Designing a minibinder against an archaeal DUF3860 domain-containing protein

Target, the DUF3860 domain-containing protein: MRKRWTEERRLQRMHADWIVGYLRTNGPKTTREIIEAMKQNDLPVQAHILSRALRKSPFVTCIDKIIIEGQQQSVWAFDVDDTSENQ

Starting binder: SNEEEKEFRRHLKNLISALEKLLDALEDPKASDSKIREAIEDAIEDVDKIEEDYLFAFIRAMLKAYKESIDRKELKKFVKNAIKAAKNQ

A model of the two together, with the target as the first chain:
């Protein structure tokens, strides 16, 4: 029997592809902004799952934490430009 | 299960090795874009075998993006970060 892809794994890969493209195009975004944009594109994801995934990822870093409507939001930016290397 | 953990560790070791070879190619001033793309494709093959976790889905997505449009400086930074993340699993 050939390798079996679970529906959850397929969805995670669709999410990752979309998020990478979105952040490369639009620059830094909060977790809420990413979730809302994904929802508008029929790719709903739970906030705690997304936050954990982004924290572990090798392509973004949390550059800021801001308060929006009384709630702290992380701001995520691509971490592929090593400014310390240029400085 | 113990068997699933051993298979994951085997695939993870292979992915790390492929990423390290990609980094070596990126640090080689004589390496062509064709050689870099081939190393990217090898890493994609290995990460495709890892079934779980957003981390590996993101590594796969980034490798696919860089395969389409190679930026060696950005790719080198990403590969270093990906190796570090994979080794922390």
């Amino acid at each position: 029997m050939r390798k079996r892809w679970t529906e959850e794994r397929r969805l995670q890969r669709m999410h990752a592809d979309w998020i990478v493209g979105y952040l490369r195009t639009n620059g830094p975004k909060t977790t809420r902004e990413i979730i809302e944009a994904m929802k508008q594109n029929d790719l709903p994801v739970q906030a705690h799952i997304l936050s954990r995934a982004l924290r572990k990822s090798p392509f973004v870093t949390c550059i800021d934490k801001i308060i929006i409507e009384g709630q702290q939001q992380s701001v995520w930016a691509f971490d592929v430009d090593d400014t310390s290397e240029n400085q | 299960s113990n068997e699933e953990e051993k298979e994951f560790r085997r695939h993870l070791k292979n992915l790390i090795s492929a990423l390290e070879k990609l980094l070596d190619a990126l640090e080689d001033p004589k390496a062509s874009d064709s050689k870099i793309r081939e190393a990217i494709e090898d890493a994609i093959e290995d990460v495709d075998k890892i079934e779980e976790d957003y981390l590996f889905a993101f590594i796969r997505a980034m490798l696919k993006a860089y395969k389409e449009s190679i930026d060696r400086k950005e790719l080198k930074k990403f590969v270093k970060n990906a190796i570090k993340a994979a080794k922390n699993q």

All structures here are computed, and every statement about binding is a prediction drawn from them rather than a measurement.

Candidate 1. Asn81Ile changes a residue in the binder's fourth helix that lies against target Pro58. Predicted affinity increases, and this becomes the running best. Ile81 keeps the proline contact and also reaches target Phe59. A branched hydrocarbon probably suits these nonpolar rings better than an amide, which prefers water or a hydrogen-bonding partner.

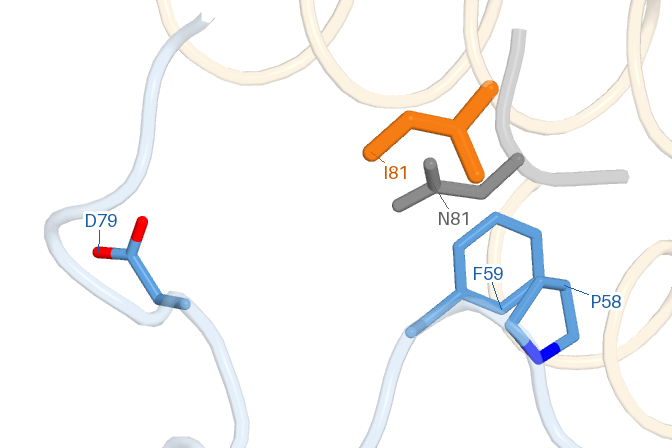
Asn81Ile beside target Pro58, Phe59 and Asp79, with the old side chain gray, the new one orange and target residues blue. Dashes in these pictures mark polar contacts in a single prediction; the description keeps to bonds found in a majority of the models.

Candidate 2. Asp48Asn, Glu51Gly and Phe58Met come together. Asp48 forms a salt bridge with target Arg13, and loop residue Glu51 touches target Trp5 and Arg9. Phe58, in the third helix, sits among target Ala16, Ile19, Val20, Ala53, Ser57 and Phe59. The modelled interface deteriorates sharply. Asn48 keeps a backbone hydrogen bond but loses the salt bridge, Gly51 only grazes the target, and Met58 misses Ile19, Ala53 and Ser57. A poorly filled pocket and the lost charge pair are both plausible causes.

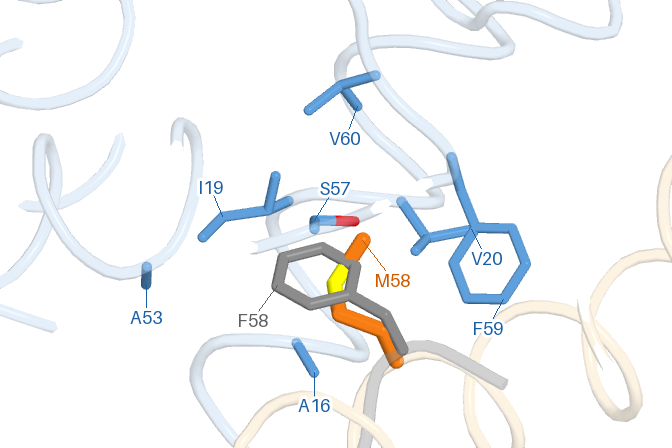
Phe58Met among target Ala16, Ile19, Val20, Ala53, Ser57 and Phe59.

Candidate 3. Phe78Leu replaces a fourth-helix ring that meets the target's Phe59 and Phe78. The substitution is predicted to be beneficial and joins Ile81 in the running best. Leu78 retains both partners and adds target Val80, perhaps because a smaller, still hydrophobic side chain settles more easily beside the target's rings.

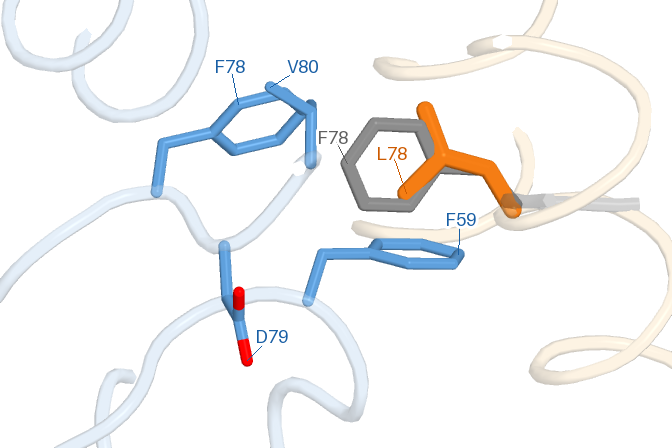
Phe78Leu near the target's Phe59, Phe78 and Val80.

Candidate 4. Phe58Leu alone changes the ring lodged between the target's helices and its Phe59 loop. By the model, this candidate is far less likely to bind. Leu58 still touches target Ala16, Ser57 and Phe59, but not Ile19, Val20 or Ala53. Hydrophobicity alone seems insufficient here, since leucine lacks the ring's reach and breadth.

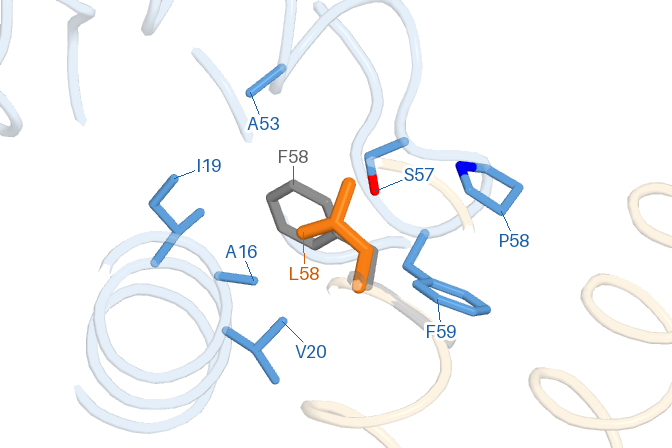
Phe58Leu with target Ala16, Ile19, Val20, Ala53, Ser57 and Phe59.

Candidate 5. Glu52Arg, Phe58Met and Ala65Gln alter the pocket ring and two peripheral positions. Loop residue Glu52 brushes target Arg9 and Gln12, while Ala65, in the third helix, brushes target Val20 and Arg24. Predicted affinity decreases. Arg52 finds no lasting partner, whereas Gln65 touches target Gly21 and hydrogen-bonds to Arg24. Met58 keeps the pocket contacts except Val20. Methionine may be an imperfect stand-in for the ring, but its effect cannot be separated from the others.

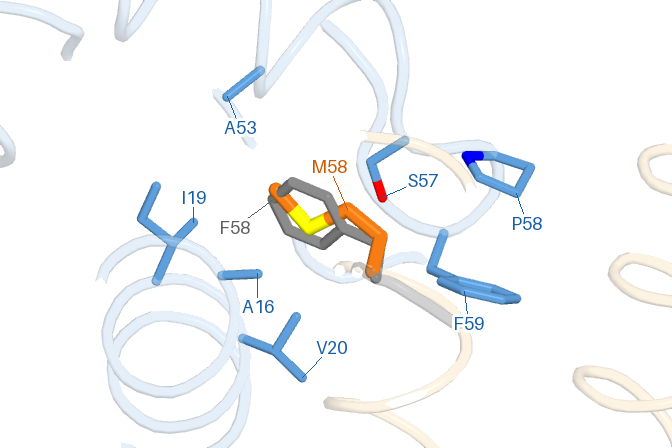
Phe58Met with target Ala16, Ile19, Val20, Ala53, Ser57 and Phe59.

Candidate 6. Next come Glu51Lys, Arg60Lys and Tyr66Ala. Glu51 touches target Trp5 and pairs with Arg9, Arg60 lies along target Arg13 and pairs with Asp17, and Tyr66 rests against target Arg24 and Phe78. The set is predicted to be strongly deleterious, so the running best stands. Lys51 hardly reaches Arg9, Lys60 loses the salt bridge while staying near the like charge of Arg13, and Ala66 has no stable contact. Each gives something up, leaving the main cause open.

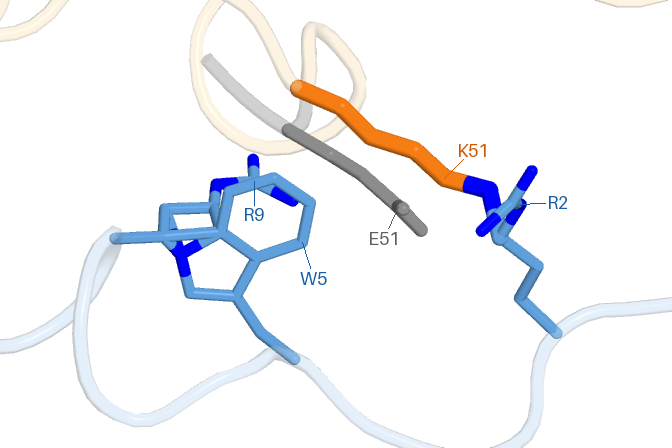
Glu51Lys near target Arg2, Trp5 and Arg9.

Candidate 7. Glu51Trp puts a large aromatic in place of the glutamate that touches target Trp5 and pairs with Arg9. It is predicted to be neutral and is not kept. Trp51 contacts target Trp5, Arg9 and Arg13. Either the added surface offsets the lost salt bridge, or this loop position contributes little.

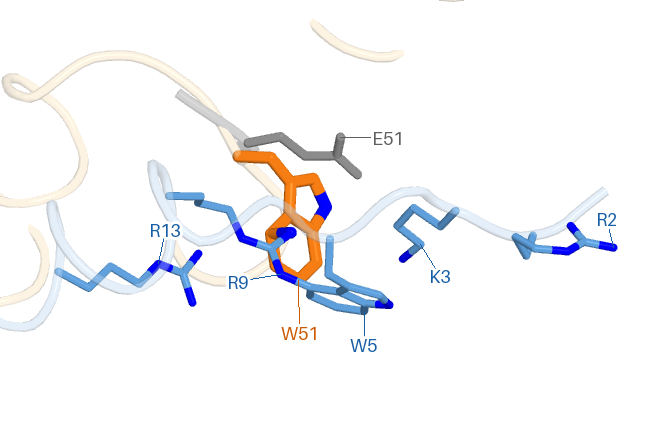
Glu51Trp beside target Trp5, Arg9 and Arg13.

Candidate 8. Phe58His offers a smaller, polar ring to the pocket lined by target Ala16, Ile19, Val20 and Ala53. Predicted affinity decreases steeply. His58 hydrogen-bonds to target Ser57 but loses Val20 and Ala53, and binder Tyr54 loses its hydrogen bond to target His15. The new bond probably cannot repay the cost of burying polar atoms in a mostly nonpolar site.

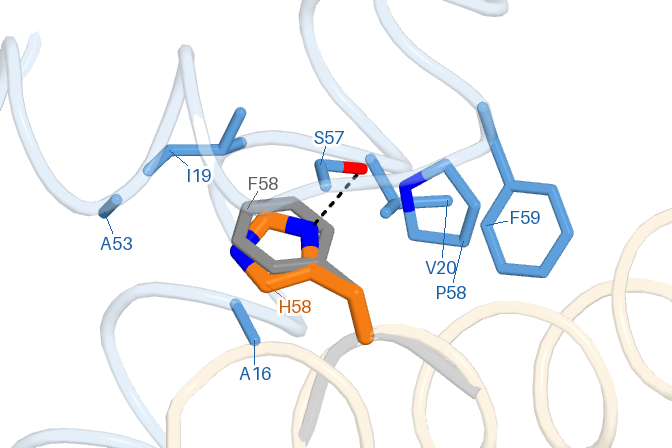
Phe58His among target Ala16, Ile19, Val20, Ala53, Ser57 and Phe59.

Candidate 9. Glu74Gln removes the charge from a fourth-helix residue touching target Val80. The modelled interface is about as good as before, and Glu74 stays. Gln74 only skims target Asp79, and binder Leu78 also loses touch with Val80. Those contacts appear dispensable, so they may not explain the gain in candidate 3.

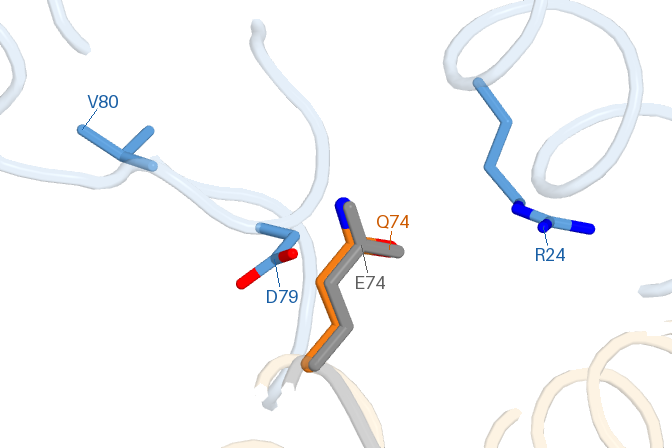
Glu74Gln near target Arg24, Asp79 and Val80.

Candidate 10. Glu51Lys, now alone, reverses the charge that pairs with target Arg9 next to Trp5. It is predicted to be harmless, though it is not adopted. Lys51 still touches Arg9, without a salt bridge. That charge pair therefore looks unimportant, which points to Arg60Lys, Tyr66Ala or the combination as the trouble in candidate 6.

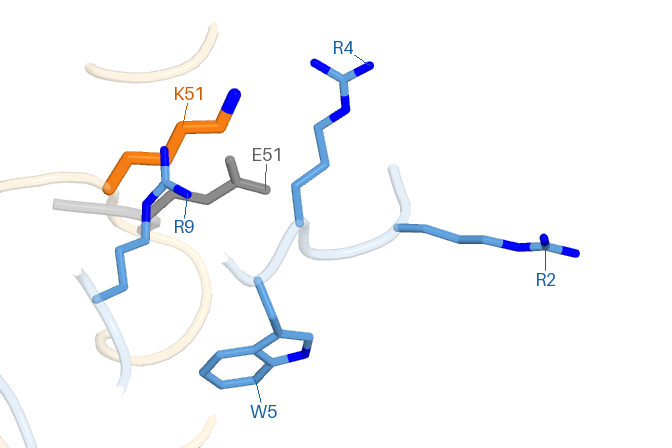
Glu51Lys with target Arg2, Arg4, Trp5 and Arg9.

Candidate 11. This one combines Tyr54Leu, Phe58Glu and Lys77Glu. Tyr54, in the third helix, hydrogen-bonds to target His15 and also touches Gln12, Ile49, Ala53 and Lys56. Phe58 fills its pocket, and Lys77 touches target Val80. The modelled interface deteriorates severely. Leu54 retains only Gln12 and Ala53, Glu58 hydrogen-bonds to target Ser57 but leaves the helical walls of the pocket, and Glu77 makes no persistent contact. Losing both rings and bringing a charge to a nonpolar site probably accounts for much of the drop.

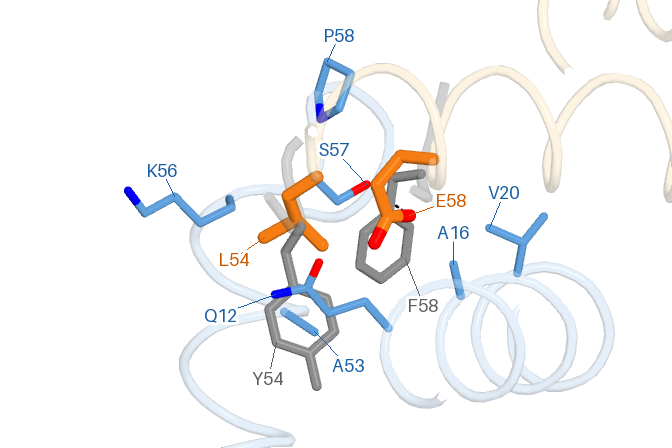
Phe58Glu and Tyr54Leu near target Gln12, Ala16, Val20, Ala53, Lys56 and Ser57.

Candidate 12. Ala57Ile, Phe58His and Ala65Arg all fall in the third helix. Ala57 meets target Gln12 and Arg13, Phe58 occupies the pocket, and Ala65 lightly touches target Val20 and Arg24. Together they are predicted to be very harmful. Ile57 keeps the same partners, and Arg65 gains a salt bridge to target Asp17. His58 hydrogen-bonds to target Ser57 and the Ala53 backbone but misses Ile19 and Val20. Histidine alone causes a large predicted drop in candidate 8, so it could be sufficient here too.

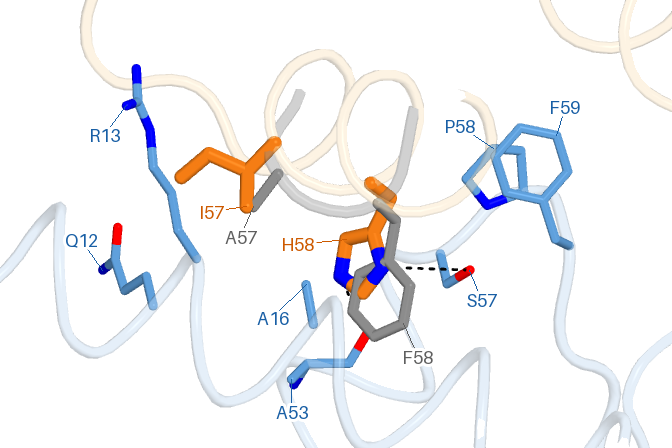
Phe58His and Ala57Ile beside target Gln12, Arg13, Ala16, Ala53, Ser57 and Phe59.

Candidate 13. Lys64Tyr replaces a third-helix lysine that forms a salt bridge with target Asp17. Predicted affinity is essentially unchanged, and the running best keeps its lysine. Tyr64 has no consistent target partner. The bridge may be expendable because binder Arg60 also pairs with Asp17.

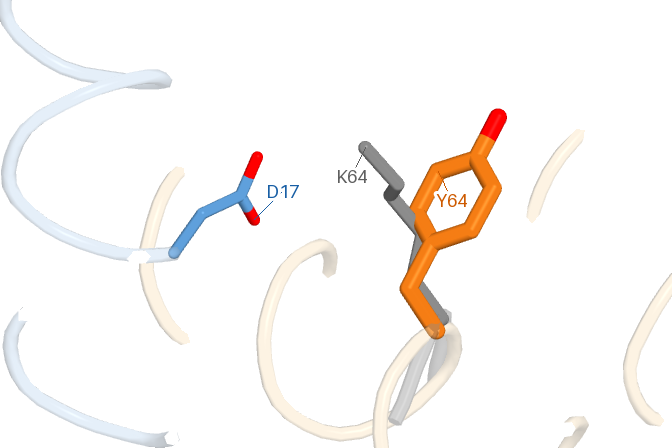
Lys64Tyr near target Asp17.

Candidate 14. Glu51Gly and Glu52Ser change the loop before the third helix, and Lys77Val changes the fourth helix. Glu51 touches target Trp5 and pairs with Arg9, Glu52 grazes target Arg9 and Gln12, and Lys77 touches target Val80. The modelled interface improves, and all three enter the running best. Gly51 makes little contact, but Ser52 now nestles against target Trp5, Glu8 and Arg9, and Val77 meets target Asp82. Binder Asp53 gains a backbone hydrogen bond to target Gln12, and binder Tyr66 hydrogen-bonds to target Arg24. Smaller residues may let the loop sit closer, although no single substitution can be credited.

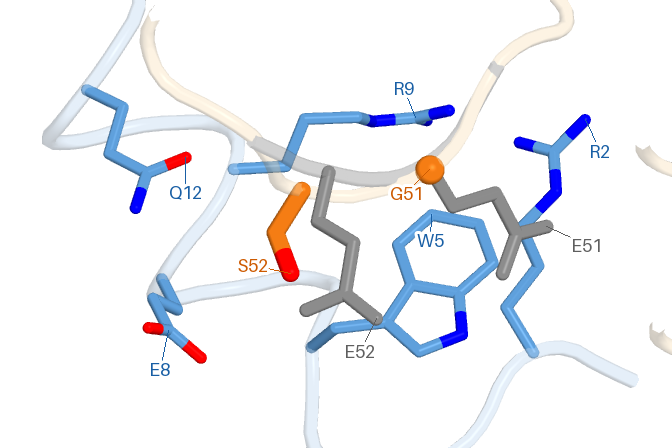
Glu52Ser and Glu51Gly beside target Trp5, Glu8, Arg9 and Gln12.

Candidate 15. Gly51Glu and Leu78Phe restore starting residues, alongside Phe58Met. Gly51 is in faint contact with target Trp5 and Arg9, Phe58 fills the pocket, and Leu78 touches the target's Phe59, Phe78 and Val80. The model makes this candidate much less likely to bind. Glu51 regains its salt bridge, but Ser52 loses target Glu8 and Arg9. Met58 misses target Ile19, Ala53 and Ser57, and binder Phe78 reaches only target Phe59. Poorer fit at all three sites may contribute.

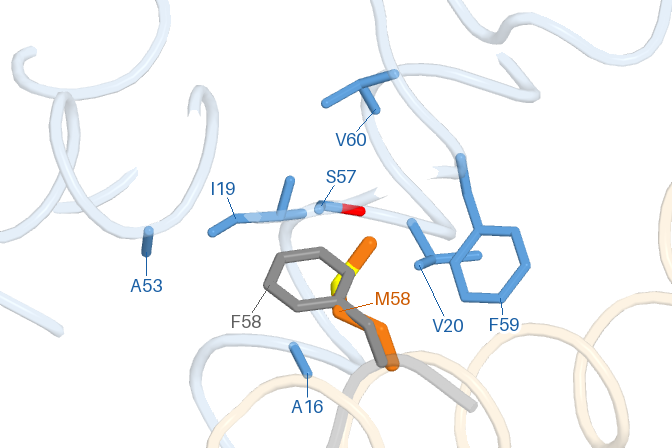
Phe58Met among target Ala16, Ile19, Val20, Ala53, Ser57 and Phe59.

Candidate 16. Phe58Leu returns on the updated running best, where the ring still spans the pocket from target Ile19 to Phe59. The substitution is predicted to be highly deleterious. As in candidate 4, leucine loses target Ile19, Val20 and Ala53, suggesting that gains elsewhere do not make up for an underfilled pocket.

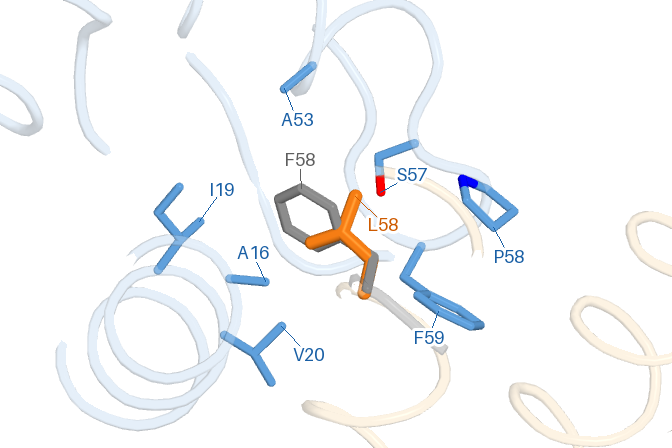
Phe58Leu with target Ala16, Ile19, Val20, Ala53, Ser57 and Phe59.

Candidate 17. Phe58Ser, Ile59Tyr and Met62Thr change the pocket ring and two third-helix neighbours that both touch target Phe59. Predicted affinity decreases, leaving the running best in place. Ser58 reaches only target Ser57 and Phe59, Tyr59 adds target Pro58, and Thr62 keeps Phe59. The emptied pocket is the likely cost. Tyr59 might compensate in part, but the contacts do not really explain why the drop is smaller than with leucine alone.

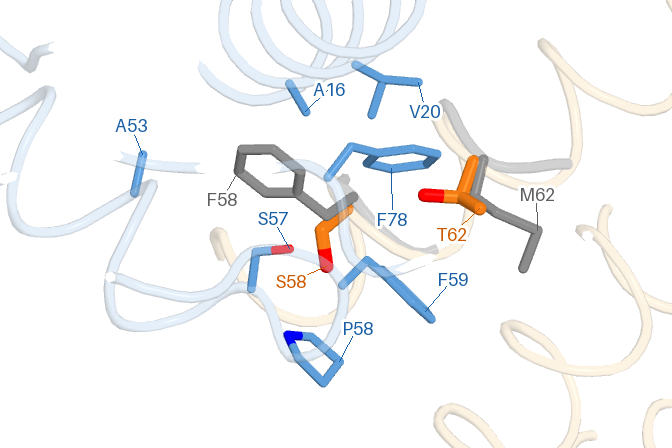
Phe58Ser and Met62Thr near target Ala16, Val20, Ala53, Ser57, Pro58 and Phe59.

The best design overall is candidate 14, carrying Glu51Gly, Glu52Ser, Lys77Val, Phe78Leu and Asn81Ile. Its modelled interface is confident and much better than that of the starting binder.

Final binder: SNEEEKEFRRHLKNLISALEKLLDALEDPKASDSKIREAIEDAIEDVDKIGSDYLFAFIRAMLKAYKESIDRKELKVLVKIAIKAAKNQ

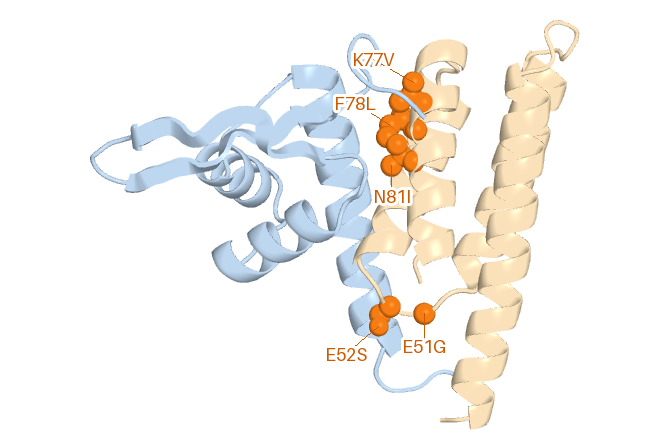
The final complex, with the target pale blue, the binder pale orange and side chains that differ from the start as orange spheres.

Above all, the predictions favor phenylalanine at binder position 58, filling the pocket formed by target Ala16, Ile19, Val20, Ala53, Ser57 and Phe59. Every candidate replacing it fares worse, and leucine and histidine each do so alone. Next they favor aliphatic side chains along the fourth helix: Ile81 against target Pro58 and Phe59, and Leu78 against the target's Phe59 and Phe78.

Around this core, the favored design keeps Tyr54 by target His15, Tyr66 by target Arg24, Asp48 paired with target Arg13, and Arg60 paired with target Asp17. These are replaced only in combinations, so their individual worth is uncertain. Small residues at binder positions 51 and 52 are favored as a set with Val77, while positions 51, 64 and 74 tolerate the single substitutions tried. The main thing to avoid, by these predictions, is a smaller, polar or charged side chain in the central pocket, even when it brings a new hydrogen bond.